# Reshaping a minibinder for a DUF1643 protein

The target is a DUF1643 domain-containing protein from Gammaproteobacteria: MKIIKKSAIFSPCNQYRYSLSRVWSLNQKPALIIGLNPSTANETEDDPTIRRSMHYAYRWGFGGLIMVNLFAFKATLPSDLRKANHPIGKDNNKFIIEHQRESGIVLVAWGNDGALHNRDKEVLDFINNPMCLKINKTGQPAHPLYQNKGLSPIQYPS

The starting minibinder has 65 residues: MIKEIKITLKTKKKLTEEEIDALGERVLEFLKKELGLDDFDTFAYEKKDKIEILLGSEDWYNENN

A model of the two together, with the target as the first chain:
Amino acid sequence: MKIIKKSAIFSPCNQYRYSLSRVWSLNQKPALIIGLNPSTANETEDDPTIRRSMHYAYRWGFGGLIMVNLFAFKATLPSDLRKANHPIGKDNNKFIIEHQRESGIVLVAWGNDGALHNRDKEVLDFINNPMCLKINKTGQPAHPLYQNKGLSPIQYPS
Amino acid sequence: MIKEIKITLKTKKKLTEEEIDALGERVLEFLKKELGLDDFDTFAYEKKDKIEILLGSEDWYNENN
């Protein structure tokens, strides 16, 4: 897999990452994957979550990855996310809705903390045909890290 | 009980993505045998002057994340 375009969209204050994109083929639509919140990946550097997400998107026949999140606020610690006054980000819903339109699949993968502020329910109200890797015991969709590399997407009940 | 293992190789040696993936799988297979690990998967990647190999329990991760 050879990446032909890397990009990311941040807020002007740089505290929010609204989306991150990786493109390896223009002949297929990208996969949209919705995580919990951004960590360390940027325009040029990938983290373990982005690399595993690209693996799934490539294996499933998509031409790219678009990563968005329930909360656009950048945090590496869950406690920092919980303390944030405005964790969603002003433009986050806009980017999720716009990216959904160009994507061939919407994969929800935010883990058990997706229930924070009922944000999972809010996002599920405006996305169509959500898919996931696995449904956790909590009913939340599994995060991509450490999941079996050979998984196929299944429908997420909403 | 072991839930997660992180191995960091500090090196300037460049490996291909295929070589890094193969390294991660071989480390996983070795540690599964030596430590009796079940349901573990691995992710290996290169960052700057490092190769990082992450191994983690799928069930533990899904229960706690």

The target site combines a helix carrying Pro48, Arg51 and Arg52 with loops carrying Asn112, Lys134, Asn136, Lys137 and the stretch from Ala142 to Lys149, which includes Tyr146 and Gln147.

All structures and binding outcomes here are computed, not measured. Each mutant makes one or two swaps in the best binder so far, the incumbent, and replaces it only if predicted to bind better.

## 1. Position 59

Is binding tighter, looser or the same with aspartate 59 to isoleucine?

Result: Predicted to be about the same. Asp59, in the binder's second helix, only grazes target Lys134, and isoleucine finds no steady partner.

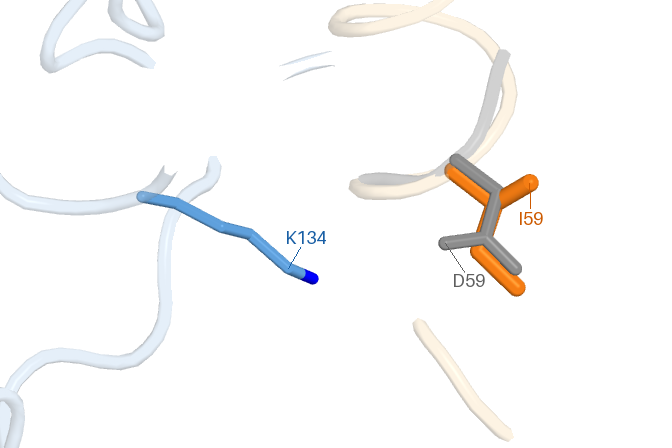
Aspartate 59 to isoleucine near target Lys134, with the old side chain gray, the new one orange and target residues blue. Dashes in these pictures mark polar contacts in a single prediction; some don't hold up in repeat predictions, and the text doesn't count them.

## 2. Positions 58 and 63

Glutamate 58 to tyrosine plus glutamate 63 to arginine: gain, loss or wash?

Result: A predicted loss. These second-helix glutamates form salt bridges with target Lys134 and Lys137, respectively. The mutant cannot be placed reliably, and neither swap can be blamed alone.

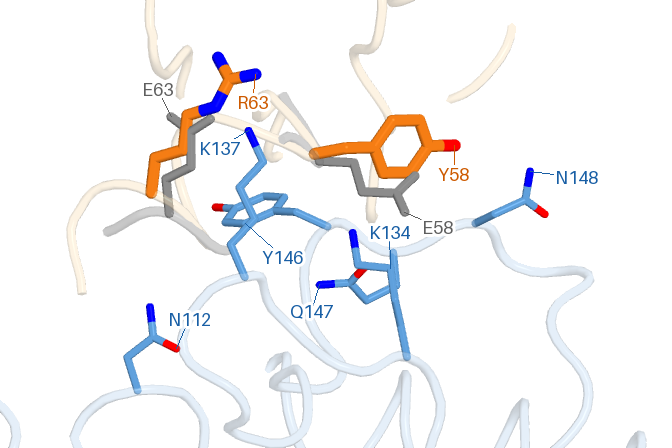
Glutamate 58 to tyrosine and glutamate 63 to arginine, near target Lys134 and Lys137.

## 3. Positions 4 and 58

Does glutamate 4 to arginine, with glutamate 58 to aspartate, affect binding?

Result: Yes, it weakens predicted binding. Glu4, on the binder's first strand, hydrogen-bonds to target Tyr146, while binder Glu58 pairs with target Lys134. Reversing one charge or shortening the other side chain could matter, but the new arrangement is uncertain.

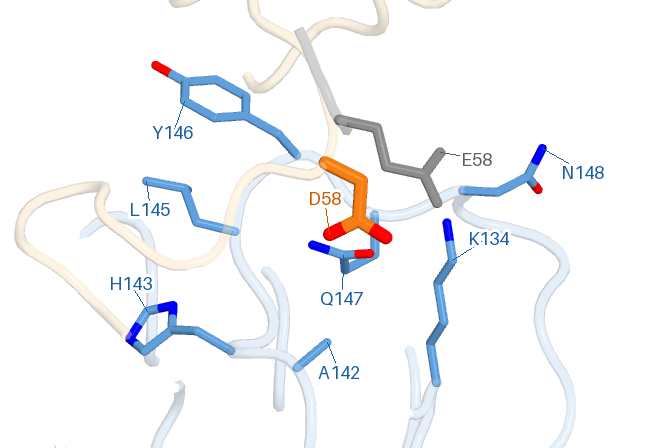
Glutamate 58 to aspartate, overlaid on the earlier pose near target Lys134 and Gln147.

## 4. Position 62

What happens with asparagine 62 to tyrosine?

Result: Predicted binding decreases. From the binder's second helix, Asn62 hydrogen-bonds to target Gln147 and, through backbone bonds, to target Asn112 and Asn136. A rigid ring may fit poorly here, though no dependable pose confirms this.

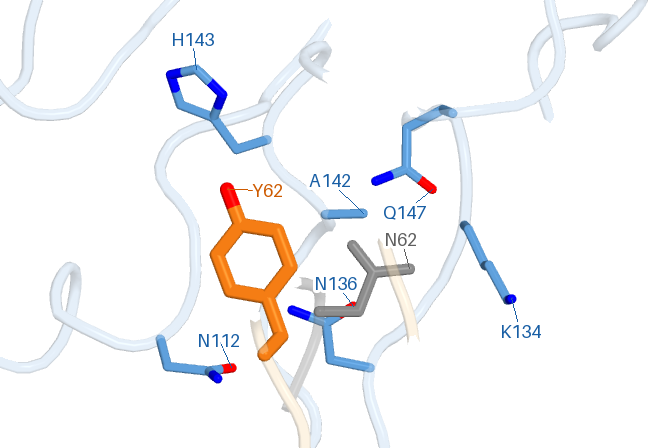
Asparagine 62 to tyrosine, overlaid near target Asn112, Asn136 and Gln147.

## 5. Position 17

Is the interaction likely to be reinforced by glutamate 17 to asparagine?

Result: No, it is predicted to stay much the same. This first-helix position trades a salt bridge with target Arg51 for a hydrogen bond and packing. Binder Ala44 gains a backbone bond to that arginine while binder Phe43 and Tyr45 stop packing against it, so the shifts may cancel.

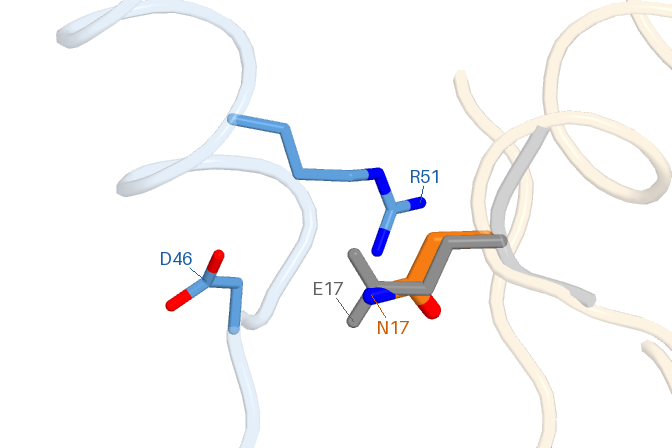
Glutamate 17 to asparagine, with the old binder overlaid on the new pose near target Asp46 and Arg51.

## 6. Position 64

What is the verdict on asparagine 64 to glutamine: tighter, looser or the same?

Result: Looser, in the prediction. Asn64, in the binder's second helix, only brushes target Asn112, yet the mutant has no clear placement. The contacts do not explain why.

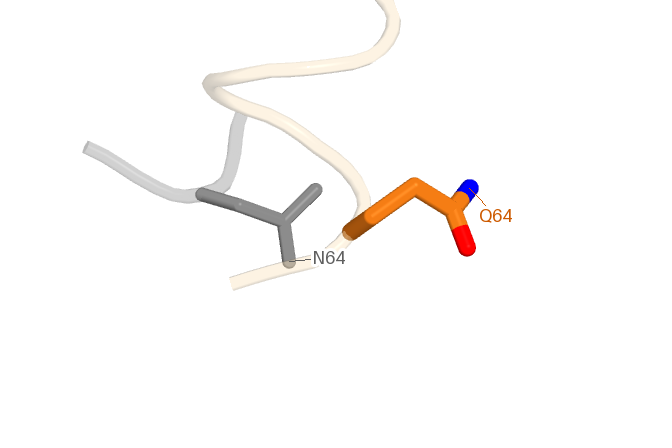
Asparagine 64 to glutamine, overlaid on the earlier pose.

## 7. Position 4

A quick check on glutamate 4 to glutamine: gain, loss or wash?

Result: A computed loss. Binder Glu4 both hydrogen-bonds to and rests against target Tyr146. Glutamine is similar in shape but leaves the pose in doubt, suggesting that the negative charge matters.

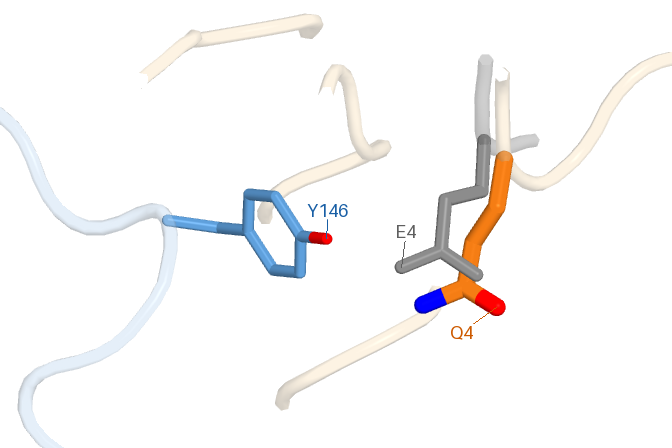
Glutamate 4 to glutamine beside target Tyr146.

## 8. Position 62

Does asparagine 62 to lysine do anything to binding?

Result: Yes, it is predicted to weaken it. Lysine lacks the amide that suits hydrogen bonding with target Gln147. That may contribute, but its own contacts cannot be established.

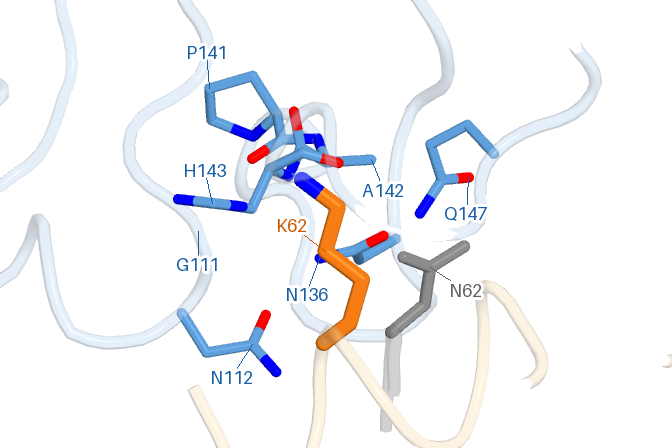
Asparagine 62 to lysine, overlaid near target Asn112, Asn136 and Gln147.

## 9. Position 55

What happens to binding with leucine 55 to methionine?

Result: Predicted binding stays roughly put. On the binder's third strand, both hydrophobic side chains merely skim target Tyr146.

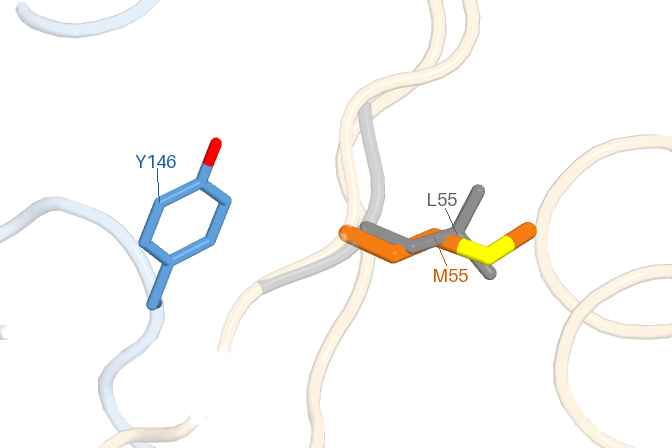
Leucine 55 to methionine beside target Tyr146.

## 10. Position 56

Is glycine 56 to tyrosine likely to reinforce the interaction?

Result: No, it is expected to undermine it. Gly56, on the binder's third strand, lightly touches target Tyr146. There may be no room for a ring, although the mutant's geometry is unresolved.

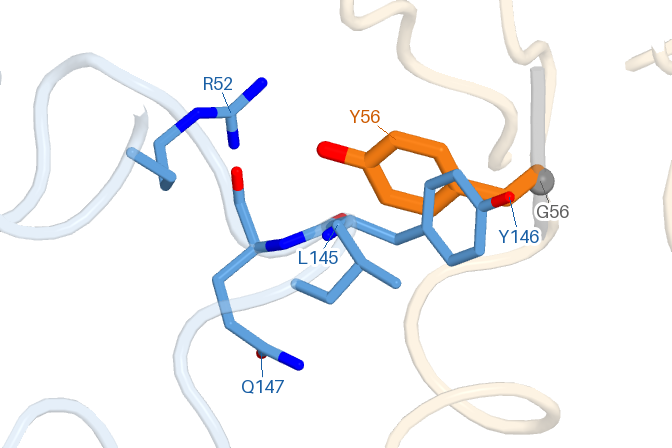
Glycine 56 to tyrosine, overlaid near target Arg52, Leu145 and Tyr146.

## 11. Position 64

Tighter, looser or the same with asparagine 64 to serine?

Result: Predicted to be looser. Serine, like glutamine, yields no trustworthy pose. The asparagine's faint contact with target Asn112 hardly explains this; perhaps it supports the end of the binder's helix.

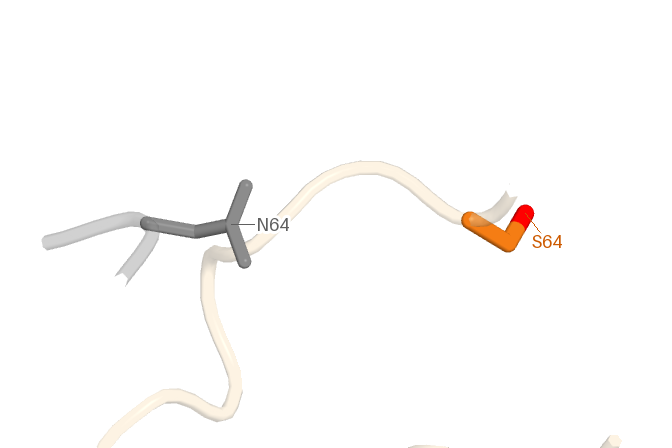
Asparagine 64 to serine, overlaid on the earlier pose.

## 12. Position 4

Is glutamate 4 to arginine alone a gain, loss or wash?

Result: A predicted loss. A positive residue replaces the acid bonded to target Tyr146, and the pose becomes unreliable. This swap could therefore account for mutant 3.

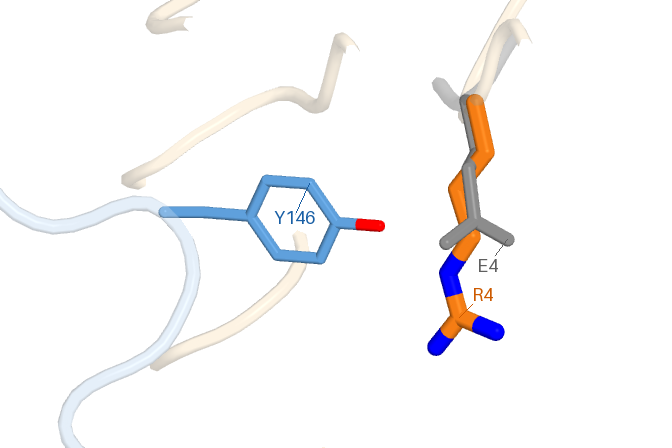
Glutamate 4 to arginine beside target Tyr146.

## 13. Position 4

Does glutamate 4 to leucine change binding at all?

Result: Yes, modelled binding weakens. Leucine's side chain cannot hydrogen-bond to target Tyr146, and no convincing complex emerges. Glutamine, arginine and leucine all lack the carboxylate, which seems the important feature.

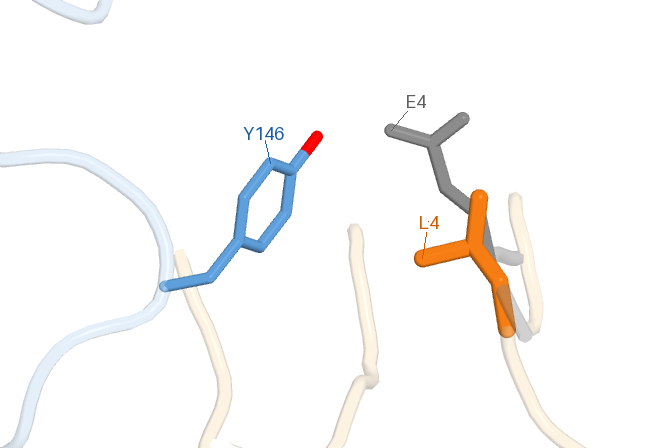
Glutamate 4 to leucine beside target Tyr146.

## 14. Position 47

What follows from swapping lysine 47 to phenylalanine?

Result: Computed binding decreases. Lys47, on the binder's second strand, just reaches target Glu45. Losing a loose charge attraction might matter, but phenylalanine's placement is too uncertain to tell.

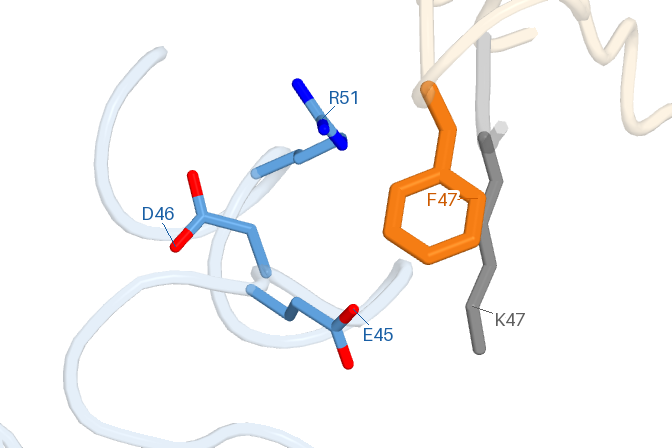
Lysine 47 to phenylalanine near target Glu45, Asp46 and Arg51.

## 15. Position 58

Is the interaction likely to be reinforced by glutamate 58 to serine?

Result: Yes, reinforcement is predicted. Glutamate's salt bridge with target Lys134 and packing against target Gln147 give way to a hydrogen bond with the backbone of target Tyr146. A small hydroxyl may suit this loop better than a long acid. This mutant becomes the incumbent.

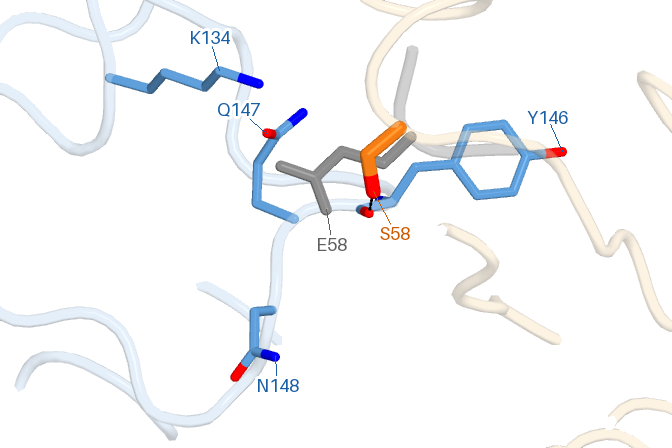
Glutamate 58 to serine near target Lys134, Tyr146 and Gln147.

## 16. Positions 45 and 62

Tyrosine 45 to tryptophan with asparagine 62 to arginine: tighter, looser or the same?

Result: Tighter, as modelled. On the incumbent's second strand, Tyr45 lies against target Pro48; the larger tryptophan also reaches target Asp46, Asp47 and Arg51.

Binder Arg62 keeps the hydrogen bonds to target Asn112 and Gln147 and stretches along target Lys134, Asn136, Ala142 and Gln147. It does bring like charges together at that lysine, which loses a salt bridge it makes with the incumbent's Asp59. Broader packing may outweigh this, but neither swap earns the credit alone. Both carry forward.

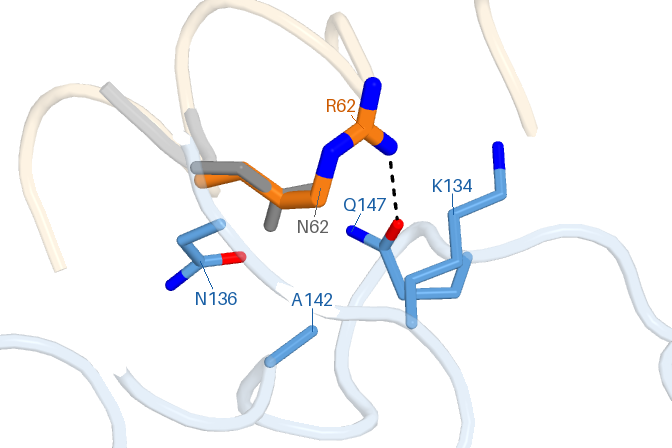
Asparagine 62 to arginine among target Lys134, Asn136, Ala142 and Gln147.

## 17. Position 41

Gain, loss or wash for aspartate 41 to asparagine?

Result: A predicted gain. On the incumbent's second strand, Asp41 forms a salt bridge with target Arg52. Asparagine instead hydrogen-bonds to the backbone of target Tyr146, as binder Ser58 lets go of it, and keeps the packing against target Tyr146 and Gln147. An amide can donate a hydrogen bond where a carboxylate cannot, a plausible advantage here. The swap is kept.

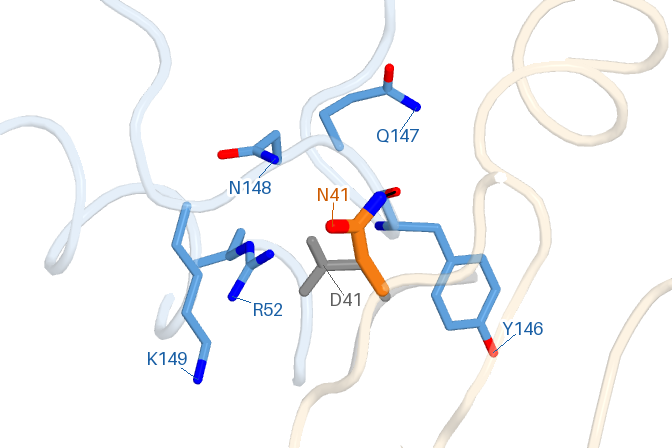
Aspartate 41 to asparagine near target Arg52, Tyr146 and Gln147.

## 18. Positions 17 and 41

Does glutamate 17 to aspartate, with asparagine 41 to tyrosine, alter binding?

Result: Yes, predicted binding weakens. Either acid at binder position 17 scarcely contacts target Arg51. Binder Tyr41 extends its packing to target Asn148 but loses the bond to target Tyr146's backbone, which binder Ser58 regains. Position 41 seems the likelier cause, though it is not isolated.

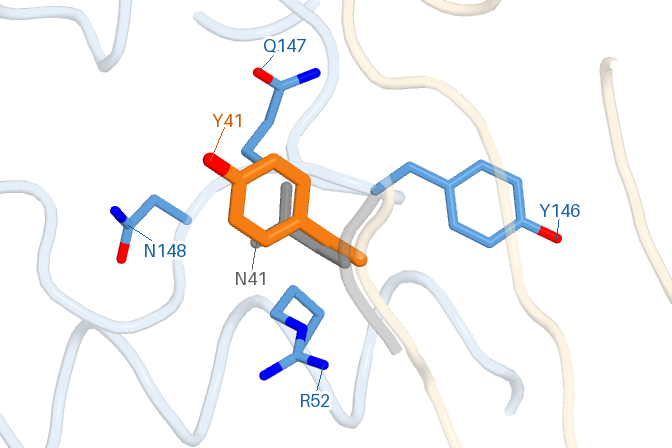
Asparagine 41 to tyrosine near target Tyr146, Gln147 and Asn148.

## 19. Position 43

What happens with phenylalanine 43 to valine?

Result: Predicted binding increases. On the binder's second strand, phenylalanine leans on target Pro48 and Arg51, whereas valine touches only the proline. Binder Asp21 gains a salt bridge with target Arg51, perhaps because the smaller side chain frees the arginine, and binder Ser58 gains a hydrogen bond to target Gln147. The swap is kept.

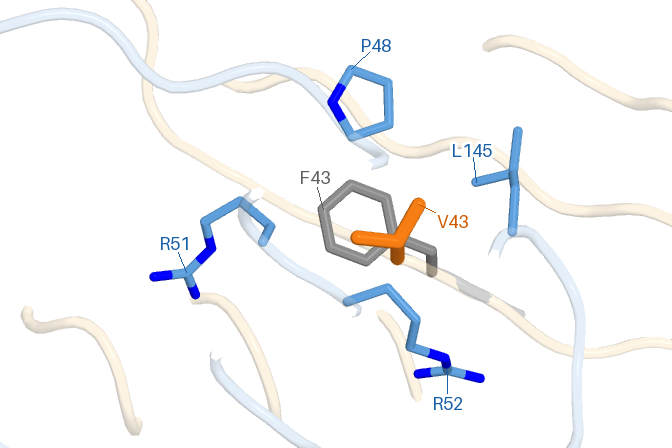
Phenylalanine 43 to valine near target Pro48 and Arg51.

## What this target wants

The best design overall is mutant 19: MIKEIKITLKTKKKLTEEEIDALGERVLEFLKKELGLDDFNTVAWEKKDKIEILLGSSDWYRENN

It carries Asn41, Val43, Trp45, Ser58 and Arg62, and is predicted to bind far better than the start, with a confidently modelled interface.

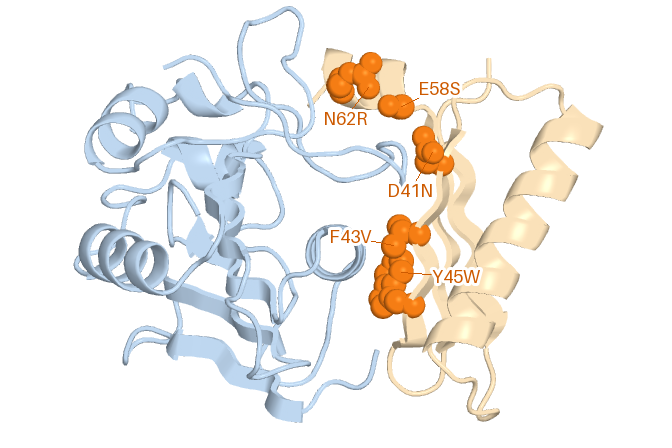
The final complex, with the target pale blue, the binder pale orange and side chains that differ from the start as orange spheres.

Around target Tyr146 and Gln147, the predictions favor packing framed by hydrogen bonds. The binder supplies an acid at 4, an amide at 41 and a small hydroxyl at 58, with Leu54 and Tyr61, both untested, packed against the target's tyrosine.

Over target Pro48, they favor a compact hydrophobic residue at binder position 43 and tryptophan at 45, the latter tested only together with arginine at 62. Binder Glu17 and Asp21 pair with target Arg51, and binder Glu25 with target Lys149. Salt bridges are not always preferred, however: predicted binding improves when binder positions 41 and 58 exchange theirs for hydrogen bonds.

In the binder, the predictions argue against replacing Glu4 or Asn64, putting phenylalanine at 47 or tyrosine at 56, and using tyrosine or lysine at 62. Even a residue that hardly meets the target can be worth keeping.